Minibinder design against a UBC core domain-containing protein from Stentor coeruleus

The site on this Stentor coeruleus protein mixes oily and charged chemistry. A helix carries aliphatic side chains beside lysine and arginine, and the neighbouring loops offer an aromatic ring, prolines and backbone polar groups. The problem for an 86-residue helical minibinder is to cover the nonpolar surface while accommodating the charges around it.

Target sequence: MIIFKTKRESEHPLLSVASLRLKKDLDELSTRRFSANHANTSISTPYLEGIYIYIPIQFHIKPFNNSLYSNAVFSTSIKVSPGYPFKPPEIYVLNQVYHPNINIDTGAVNMKILQSQYWKGNFTINDIMHSFEILINEPDLVCIPDNEINKEMVNLYISDYKEFCCRVKMTMDGGVFYERYTFEYNYGQAFKRRRIRNEPCGCAKRSRLYEEYQEIRAQIEMKNE

Starting binder: MSLLERFIEQLEEEYEALLKEHEDNPEIQEALKRLYEESVSLMKEWFEEHSDGIDDDESESAIEEQLQDYVQIFVDNMEEIVEILQ

Co-folded model of the target and the binder:
């Protein structure tokens, strides 16, 4: 099986350490997957772009009692460098989601398993997918993206969990936050008709309060000139 | 013999066994050679990056365990390339 083709034939990229290891990892997924049973996953054909190999994976979060992200879709890309498995891959969520460990600007996922002090060469794509599946419903309050909005998410998660949950639900319904981040409807097809009621959901009230908070902060910053 | 040299020698033994087993197949020979050279280069680079803290039995044992895992990864890769090219 040829794992990947490149435009250049002067090298044997299909036979590199990284590509051979990825072939084994992906074969493992087809026969044996380590799943927390929180998501249905679909894996698209990996592709080479530049020196990196990209593995598109969609996570469809199963309905789950008290799961905040029930029925959400996380469209991910695992970015694998030529140094794999000695260097960890990176994982990005390509659709906009409100989650403490997913950088709201870049989509980069911060997980303990991917940090150099914890990464081991015998970890596989399967281990990364398993860890991500758990992370969605069990945020890591220490491994936080270097982003002020993600830090605010963690603060809300700790100090005002109801407000955190409201913002997750509001962003999954879709809308623009901070006049800048566009969230698409993200409940899958079965929940697209959620808004057929005449009354706004309670999350709309809390979203307005969040917007008012941001306006007050902006006014304070202007006065401190 | 240094710690790294012991594991490179272990890898070399497996490599030479595969070369001998497939000595009549030039395509396999070339692929194994390229993969072996890449594997050794990566193992040396990893060791250089992680060996500056070896100063007790626990840190040395941790490095040894990882080197053993990497040798197994490279042996598995060499066996896989043979399977692909047959």
């Amino acid at each position: 099986m040829i794992i990947f083709k490149t435009k250049r034939e002067s090298e044997h990229p299909l036979l590199s350490v990284a590509s051979l290891r990825l072939k084994k990892d992906l074969d493992e997924l087809s026969t044996r997957r380590f799943s927390a049973n929180h998501a249905n996953t679909s894996i698209s054909t990996p592709y080479l772009e530049g020196i990196y190999i990209y593995i598109p994976i969609q996570f469809h979060i199963k309905p789950f009692n008290n799961s905040l992200y029930s029925n959400a879709v996380f469209s991910t890309s695992i970015k694998v460098s030529p140094g794999y498995p000695f260097k960890p891959p990176e994982i990005y969520v390509l659709n906009q989601v409100y989650h403490p460990n997913i950088n709201i600007d870049t989509g980069a996922v911060n997980m303990k398993i991917l940090q150099s002090q914890y990464w081991k060469g015998n970890f596989t794509i399967n281990d990364i997918m398993h860890s991500f599946e758990i992370l969605i419903n069990e945020p890591d309050l220490v491994c936080i993206p270097d982003n002020e909005i993600n830090k605010e998410m963690v603060n809300l998660y700790i100090s005002d969990y109801k407000e955190f949950c409201c913002r997750v639900k509001m962003t999954m319904d879709g809308g623009v936050f901070y006049e800048r981040y566009t969230f698409e409807y993200n409940y899958g097809q079965a929940f697209k008709r959620r808004r057929i009621r005449n009354e706004p959901c309670g999350c709309a009230k809390r979203s307005r309060l969040y917007e008012e908070y941001q306006e007050i902060r902006a006014q304070i910053e202007m006065k401190n000139e | 013999m240094s710690l790294l040299e012991r594991f490179i020698e272990q890898l070399e033994e497996e490599y030479e066994a595969l070369l001998k087993e497939h000595e009549d197949n030039p395509e396999i020979q070339e692929a194994l050679k390229r993969l072996y050279e890449e594997s050794v280069s990566l193992m040396k680079e990893w060791f250089e990056e992680h060996s500056d803290g070896i100063d007790d039995d626990e840190s040395e044992s941790a490095i040894e365990e990882q080197l053993q895992d990497y040798v197994q990864i490279f042996v598995d890769n060499m066996e896989e390339i043979v399977e692909i090219l047959q």

All structures here are computed, and each effect reflects how a model rates the predicted interface, with nothing measured. The binder initially presents helices 2 and 3 to the target, mainly around the target's Val17, Leu20 and Phe86. Each step mutates the working design, meaning the best so far, and is compared with it.

Step 1. The mutation p.Glu38Arg, in binder helix 2, is predicted to impair binding severely. Glu38 rests against the target's Ser16 and Val17 and hydrogen-bonds to the Val17 backbone, whereas the arginine variant cannot be placed with confidence. A carboxylate can accept a hydrogen bond from a backbone NH and arginine cannot, which may explain the loss. Glu38 stays.

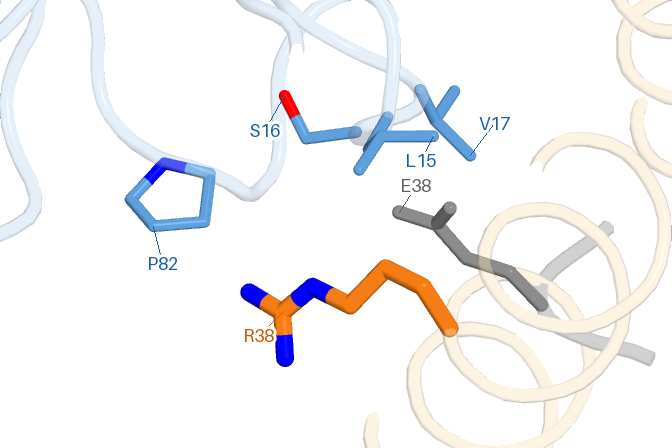
The p.Glu38Arg site near target Leu15, Ser16, Val17 and Pro82, with the old side chain in gray, the new one in orange and target residues in blue. Only one of the repeated predictions is pictured each time, with dashes for its possible hydrogen bonds; a bond that most other predictions lack is treated as absent in the text.

Step 2. In helix 3, p.Asn77Leu is predicted to improve binding. Asparagine touches only the target's Leu20, while leucine also reaches Val17 and Arg21. A branched hydrocarbon probably suits this oily patch better than an amide, which is costly to bury without partners. Binder Glu80 stops packing against target Lys23, though their salt bridge remains. Leu77 enters the working design.

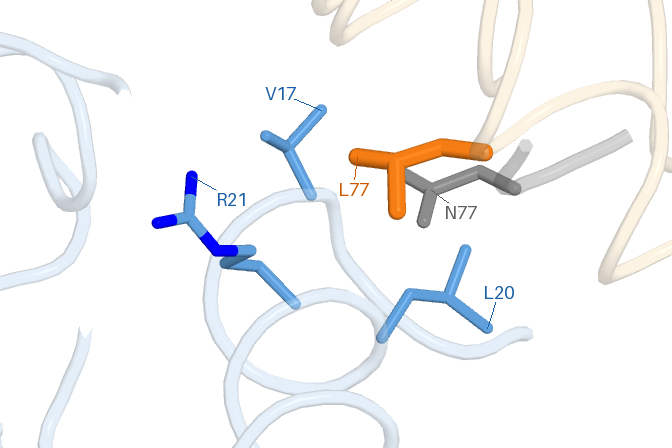
The p.Asn77Leu mutation with target Val17, Leu20 and Arg21.

Step 3. With p.Arg34His in helix 2, predicted binding is essentially unchanged. Arginine has no lasting target contact, and histidine lies against the target's Leu14. That peripheral contact seems to add little, so Arg34 is retained.

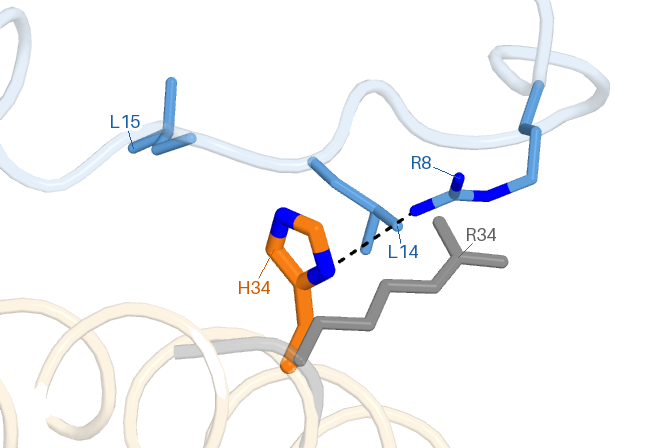
The p.Arg34His mutation with target Arg8, Leu14 and Leu15.

Step 4. Together, p.Ala62Asp and p.Leu77Asn in helix 3 are predicted to impair binding. Position 62 makes no persistent target contact with either residue. Asn77 gives up the target's Val17 and Arg21 and keeps only Leu20. Since this undoes step 2, the reversion is the likely cause, although Asp62 is not tested alone. Neither is kept.

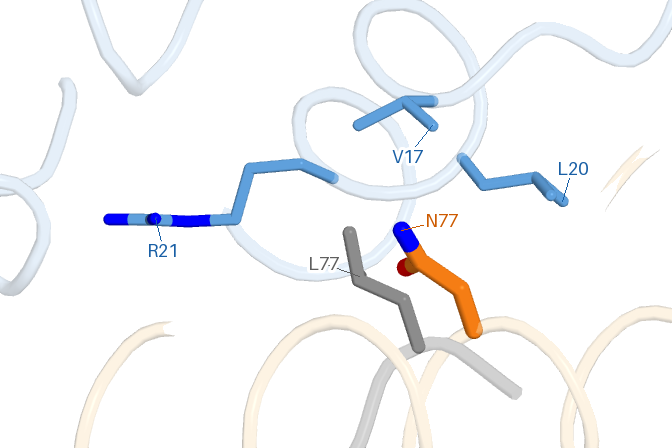
The p.Leu77Asn mutation with target Val17, Leu20 and Arg21.

Step 5. The helix 3 mutation p.Tyr70Phe makes no appreciable difference to predicted binding. Without its hydroxyl, the ring still meets the target's Phe86 but leaves Gly121. Elsewhere, binder Glu49 gains a salt bridge to target Lys87, and binder Trp46 loses touch with Phe86. These shifts may cancel or simply be minor. Tyr70 remains.

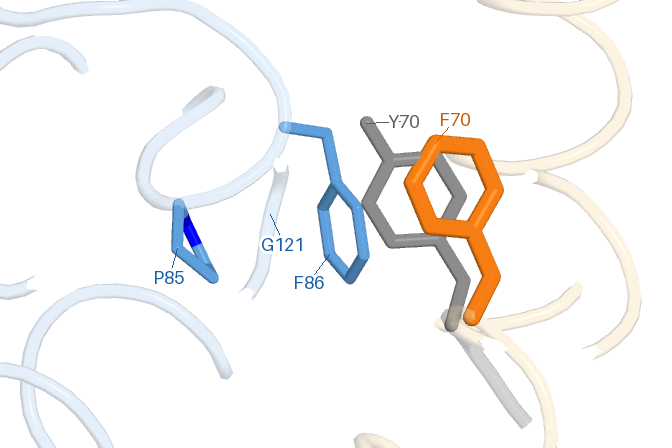
The p.Tyr70Phe mutation with target Pro85, Phe86 and Gly121.

Step 6. Combining p.Glu30Tyr and p.Leu35Met in helix 2 is predicted to impair binding. Position 30 has no stable target contact before or after, and Met35 covers the target's Val17 and Leu20 just as leucine does. The contacts do not explain the decline, and neither mutation can be singled out. Both are dropped.

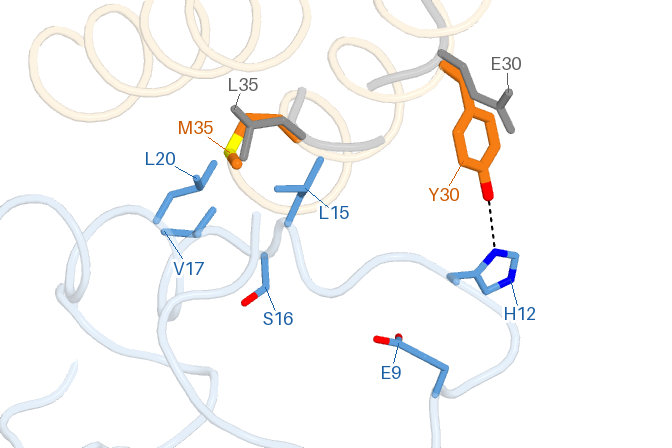
The p.Leu35Met and p.Glu30Tyr mutations with target Glu9, His12, Leu15, Ser16, Val17 and Leu20.

Step 7. Predicted binding holds steady with p.Leu42Lys in helix 2. Leucine spans the target's Val17 and Phe86, while lysine retains only Phe86. Its methylene chain may supply enough nonpolar surface while the charged tip stays in water. The working design keeps Leu42.

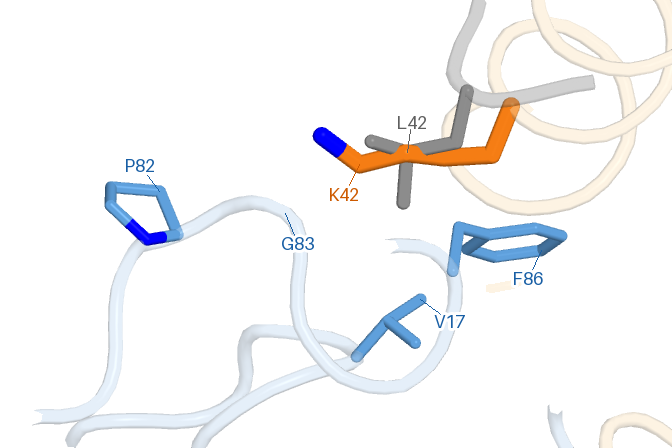
The p.Leu42Lys mutation with target Val17, Pro82, Gly83 and Phe86.

Step 8. The pair p.Met43Thr, in helix 2, and p.Glu80Met, in helix 3, is predicted to improve binding. Met43 lies against the target's Phe86, which the shorter threonine only grazes. Glu80 forms a salt bridge with target Lys23 but also sits near the like charge of Asp27. Methionine removes both interactions and packs along Leu20, Lys23 and Lys24, plausibly using the lysines' hydrocarbon stems. The bridge from binder Glu49 to target Lys87 also appears. Position 80 offers the more obvious explanation, but the mutations are not separated, and both are carried forward.

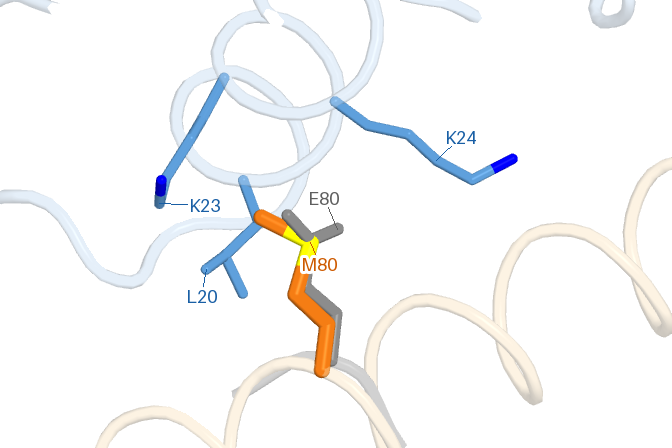
The p.Glu80Met mutation with target Leu20, Lys23 and Lys24.

Step 9. In the binder's N-terminal loop, p.Ser2Asn is predicted to be neutral for binding. Neither small polar residue engages the target, which fits the lack of effect. Ser2 stays.

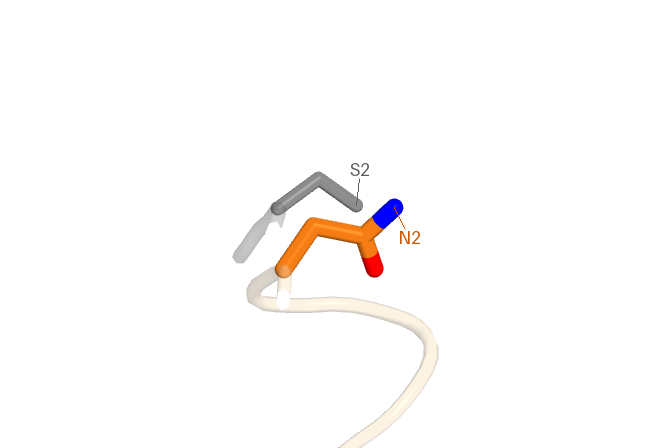
The p.Ser2Asn mutation, with no target residue near enough to be drawn.

Step 10. Introducing p.Glu38Lys in helix 2 with p.Phe74Arg in helix 3 is predicted to impair binding drastically. No reliable bound arrangement emerges. Lysine removes the carboxylate that bonds to the target's Val17 backbone, echoing step 1, while arginine puts a charge where Phe74 meets target Val17 and Phe86. Either could be enough, and both are discarded.

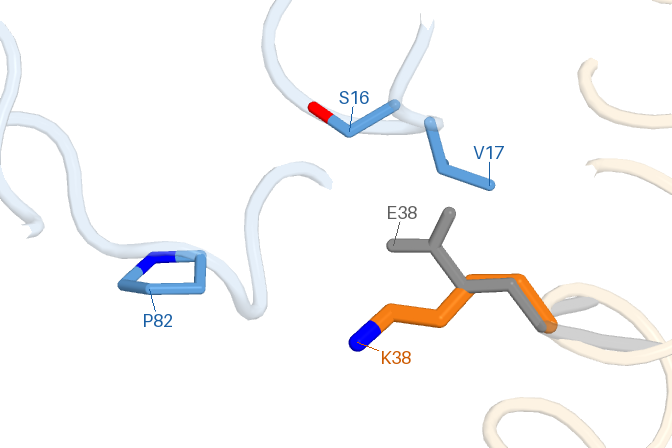
The p.Glu38Lys mutation, with the variant overlaid on the earlier design's pose, near target Ser16, Val17 and Pro82.

Step 11. Made together in helix 3, p.Tyr70Val and p.Met80Glu are predicted to impair binding sharply. Valine keeps the target's Phe86 but loses Gly121, and binder Ile73 gains contact with Phe86 as binder Leu42 loses it. Glu80 trades methionine's packing for the Lys23 salt bridge and is again close to target Asp27. Losing the ring, restoring the acid, or both may be responsible. The working design is unchanged.

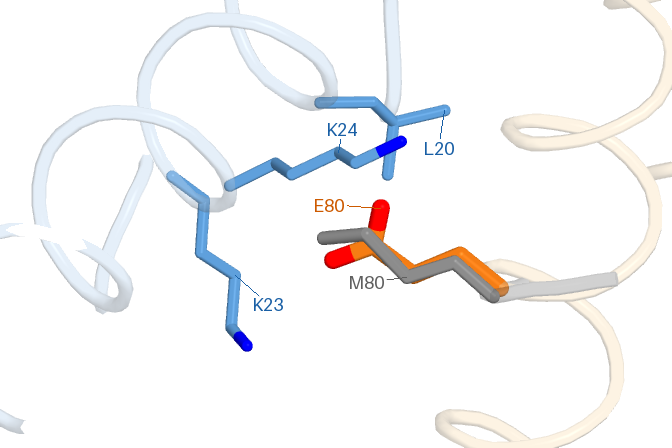
The p.Met80Glu mutation with target Leu20, Lys23 and Lys24.

Step 12. A large impairment of binding is predicted for p.Tyr70Phe with p.Met80Trp. Phe70 holds the target's Phe86 but not Gly121, and Trp80 touches the same Leu20, Lys23 and Lys24 as methionine. Other binder residues let go: Trp46 of target Phe86, Leu77 of Val17, and Ile84 of Lys23. The rigid, bulky indole may be pushing helix 3 out of its close fit. Neither mutation is adopted.

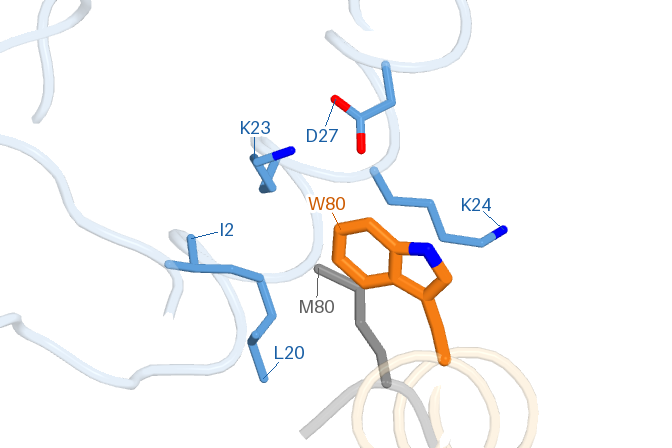
The p.Met80Trp mutation with target Ile2, Leu20, Lys23, Lys24 and Asp27.

Step 13. On its own, p.Tyr70Phe leaves predicted binding about level. The ring again keeps the target's Phe86 and loses Gly121. Because the working design is the same as in step 12, this points to Trp80 as the main source of that decline. Tyr70 is retained.

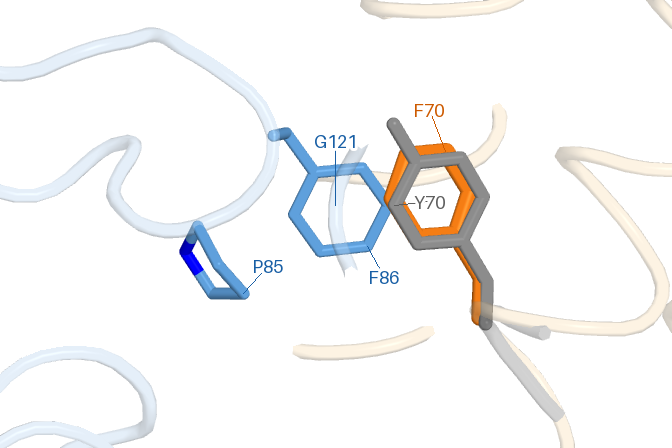
The p.Tyr70Phe mutation with target Pro85, Phe86 and Gly121.

Step 14. No clear change in binding is predicted for p.Asp69Asn in helix 3. Aspartate only brushes the target's Asn122, and the neutral amide settles against it more fully. Charge seems unimportant at this edge, and Asp69 stays.

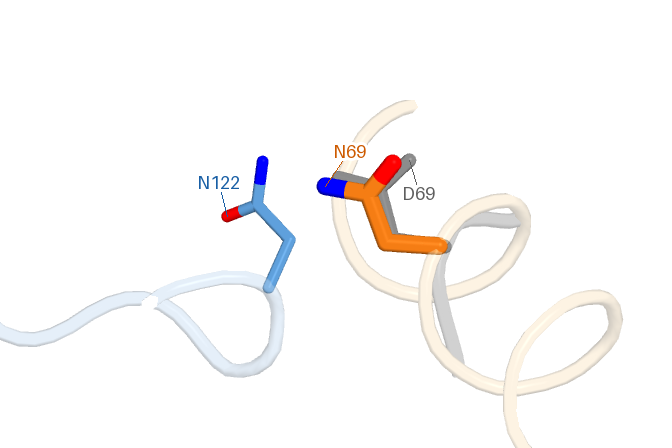
The p.Asp69Asn mutation with target Asn122.

Step 15. The mutation p.Phe74Leu, in helix 3, is predicted to improve binding. Leucine contacts the target's Val17 and Phe86, as phenylalanine does, and binder Tyr70 gains a hydrogen bond to the backbone of target Gly121. The smaller side chain may let the helix seat more snugly while preserving nonpolar cover. Leu74 joins the working design.

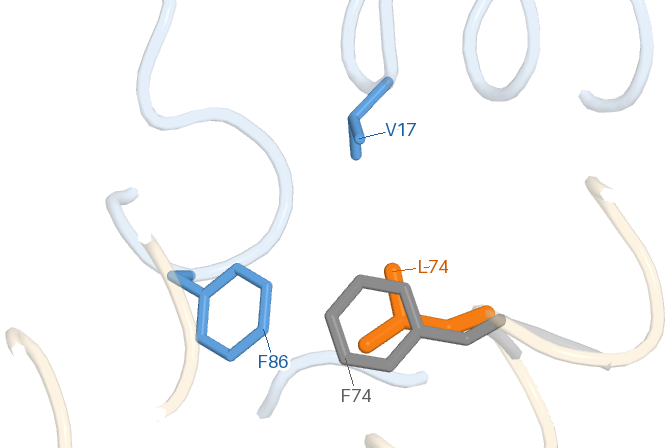
The p.Phe74Leu mutation with target Val17 and Phe86.

Step 16. With p.Glu49Ala in helix 2, predicted binding hardly moves. The salt bridge to the target's Lys87 disappears, and alanine makes no regular contact in its place. Water probably competes well with this ion pair, leaving it little net value. Glu49 remains.

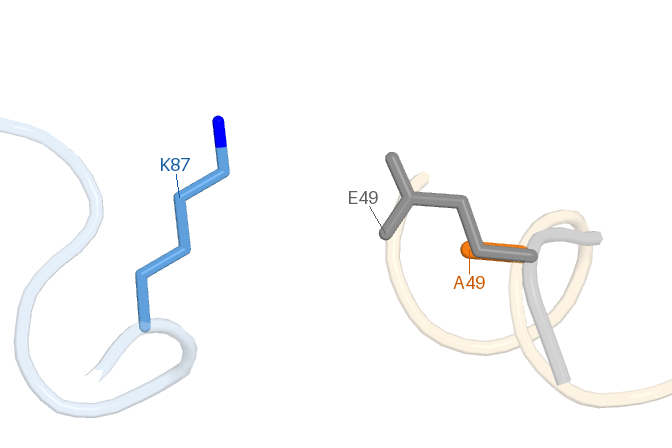
The p.Glu49Ala mutation with target Lys87.

Step 17. Now in the presence of Leu74, p.Tyr70Phe is predicted neither to improve nor to impair binding. Phenylalanine packs against the target's Phe86 and Gly121 but cannot make the backbone hydrogen bond. That bond therefore seems dispensable, and it is unlikely to explain step 15 by itself. Tyr70 stays.

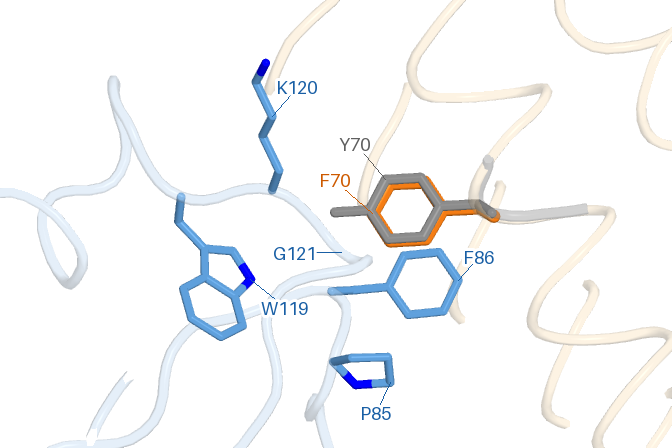
The p.Tyr70Phe mutation with target Pro85, Phe86, Trp119, Lys120 and Gly121.

The best design overall comes from step 15 and carries p.Met43Thr, p.Phe74Leu, p.Asn77Leu and p.Glu80Met. Its interface is modelled with confidence, and it is predicted to bind far better than the starting design.

Final binder: MSLLERFIEQLEEEYEALLKEHEDNPEIQEALKRLYEESVSLTKEWFEEHSDGIDDDESESAIEEQLQDYVQILVDLMEMIVEILQ

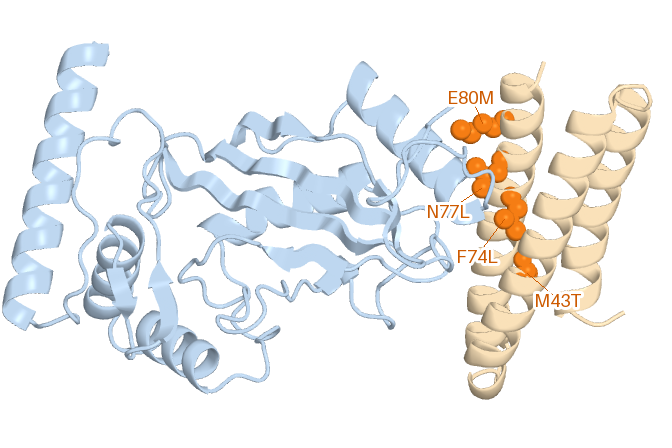
The whole final complex, with the target in pale blue, the binder in pale orange and side chains that differ from the start as orange spheres.

For this target, the predictions favor medium-sized nonpolar side chains along binder helix 3. Leu74 fits against the target's Val17 and Phe86, and Leu77 against Val17, Leu20 and Arg21. Met80, introduced alongside Thr43, lies across Leu20 and the stems of Lys23 and Lys24. On helix 2, they favor keeping Glu38 for its hydrogen bond to the Val17 backbone, and Leu35 over Val17 and Leu20, though the evidence for Leu35 comes from a paired mutation. Either tyrosine or phenylalanine serves at binder position 70, beside target Phe86.

The predictions argue against a positive charge at binder position 38, asparagine at 77 and tryptophan at 80. Arginine at 74, valine at 70 and glutamate at 80 also look unfavorable, but are judged only in combinations. Positions 2, 34, 42, 49 and 69 tolerate the substitutions tried, and extra peripheral contacts or salt bridges appear to matter less than a close nonpolar fit at the centre.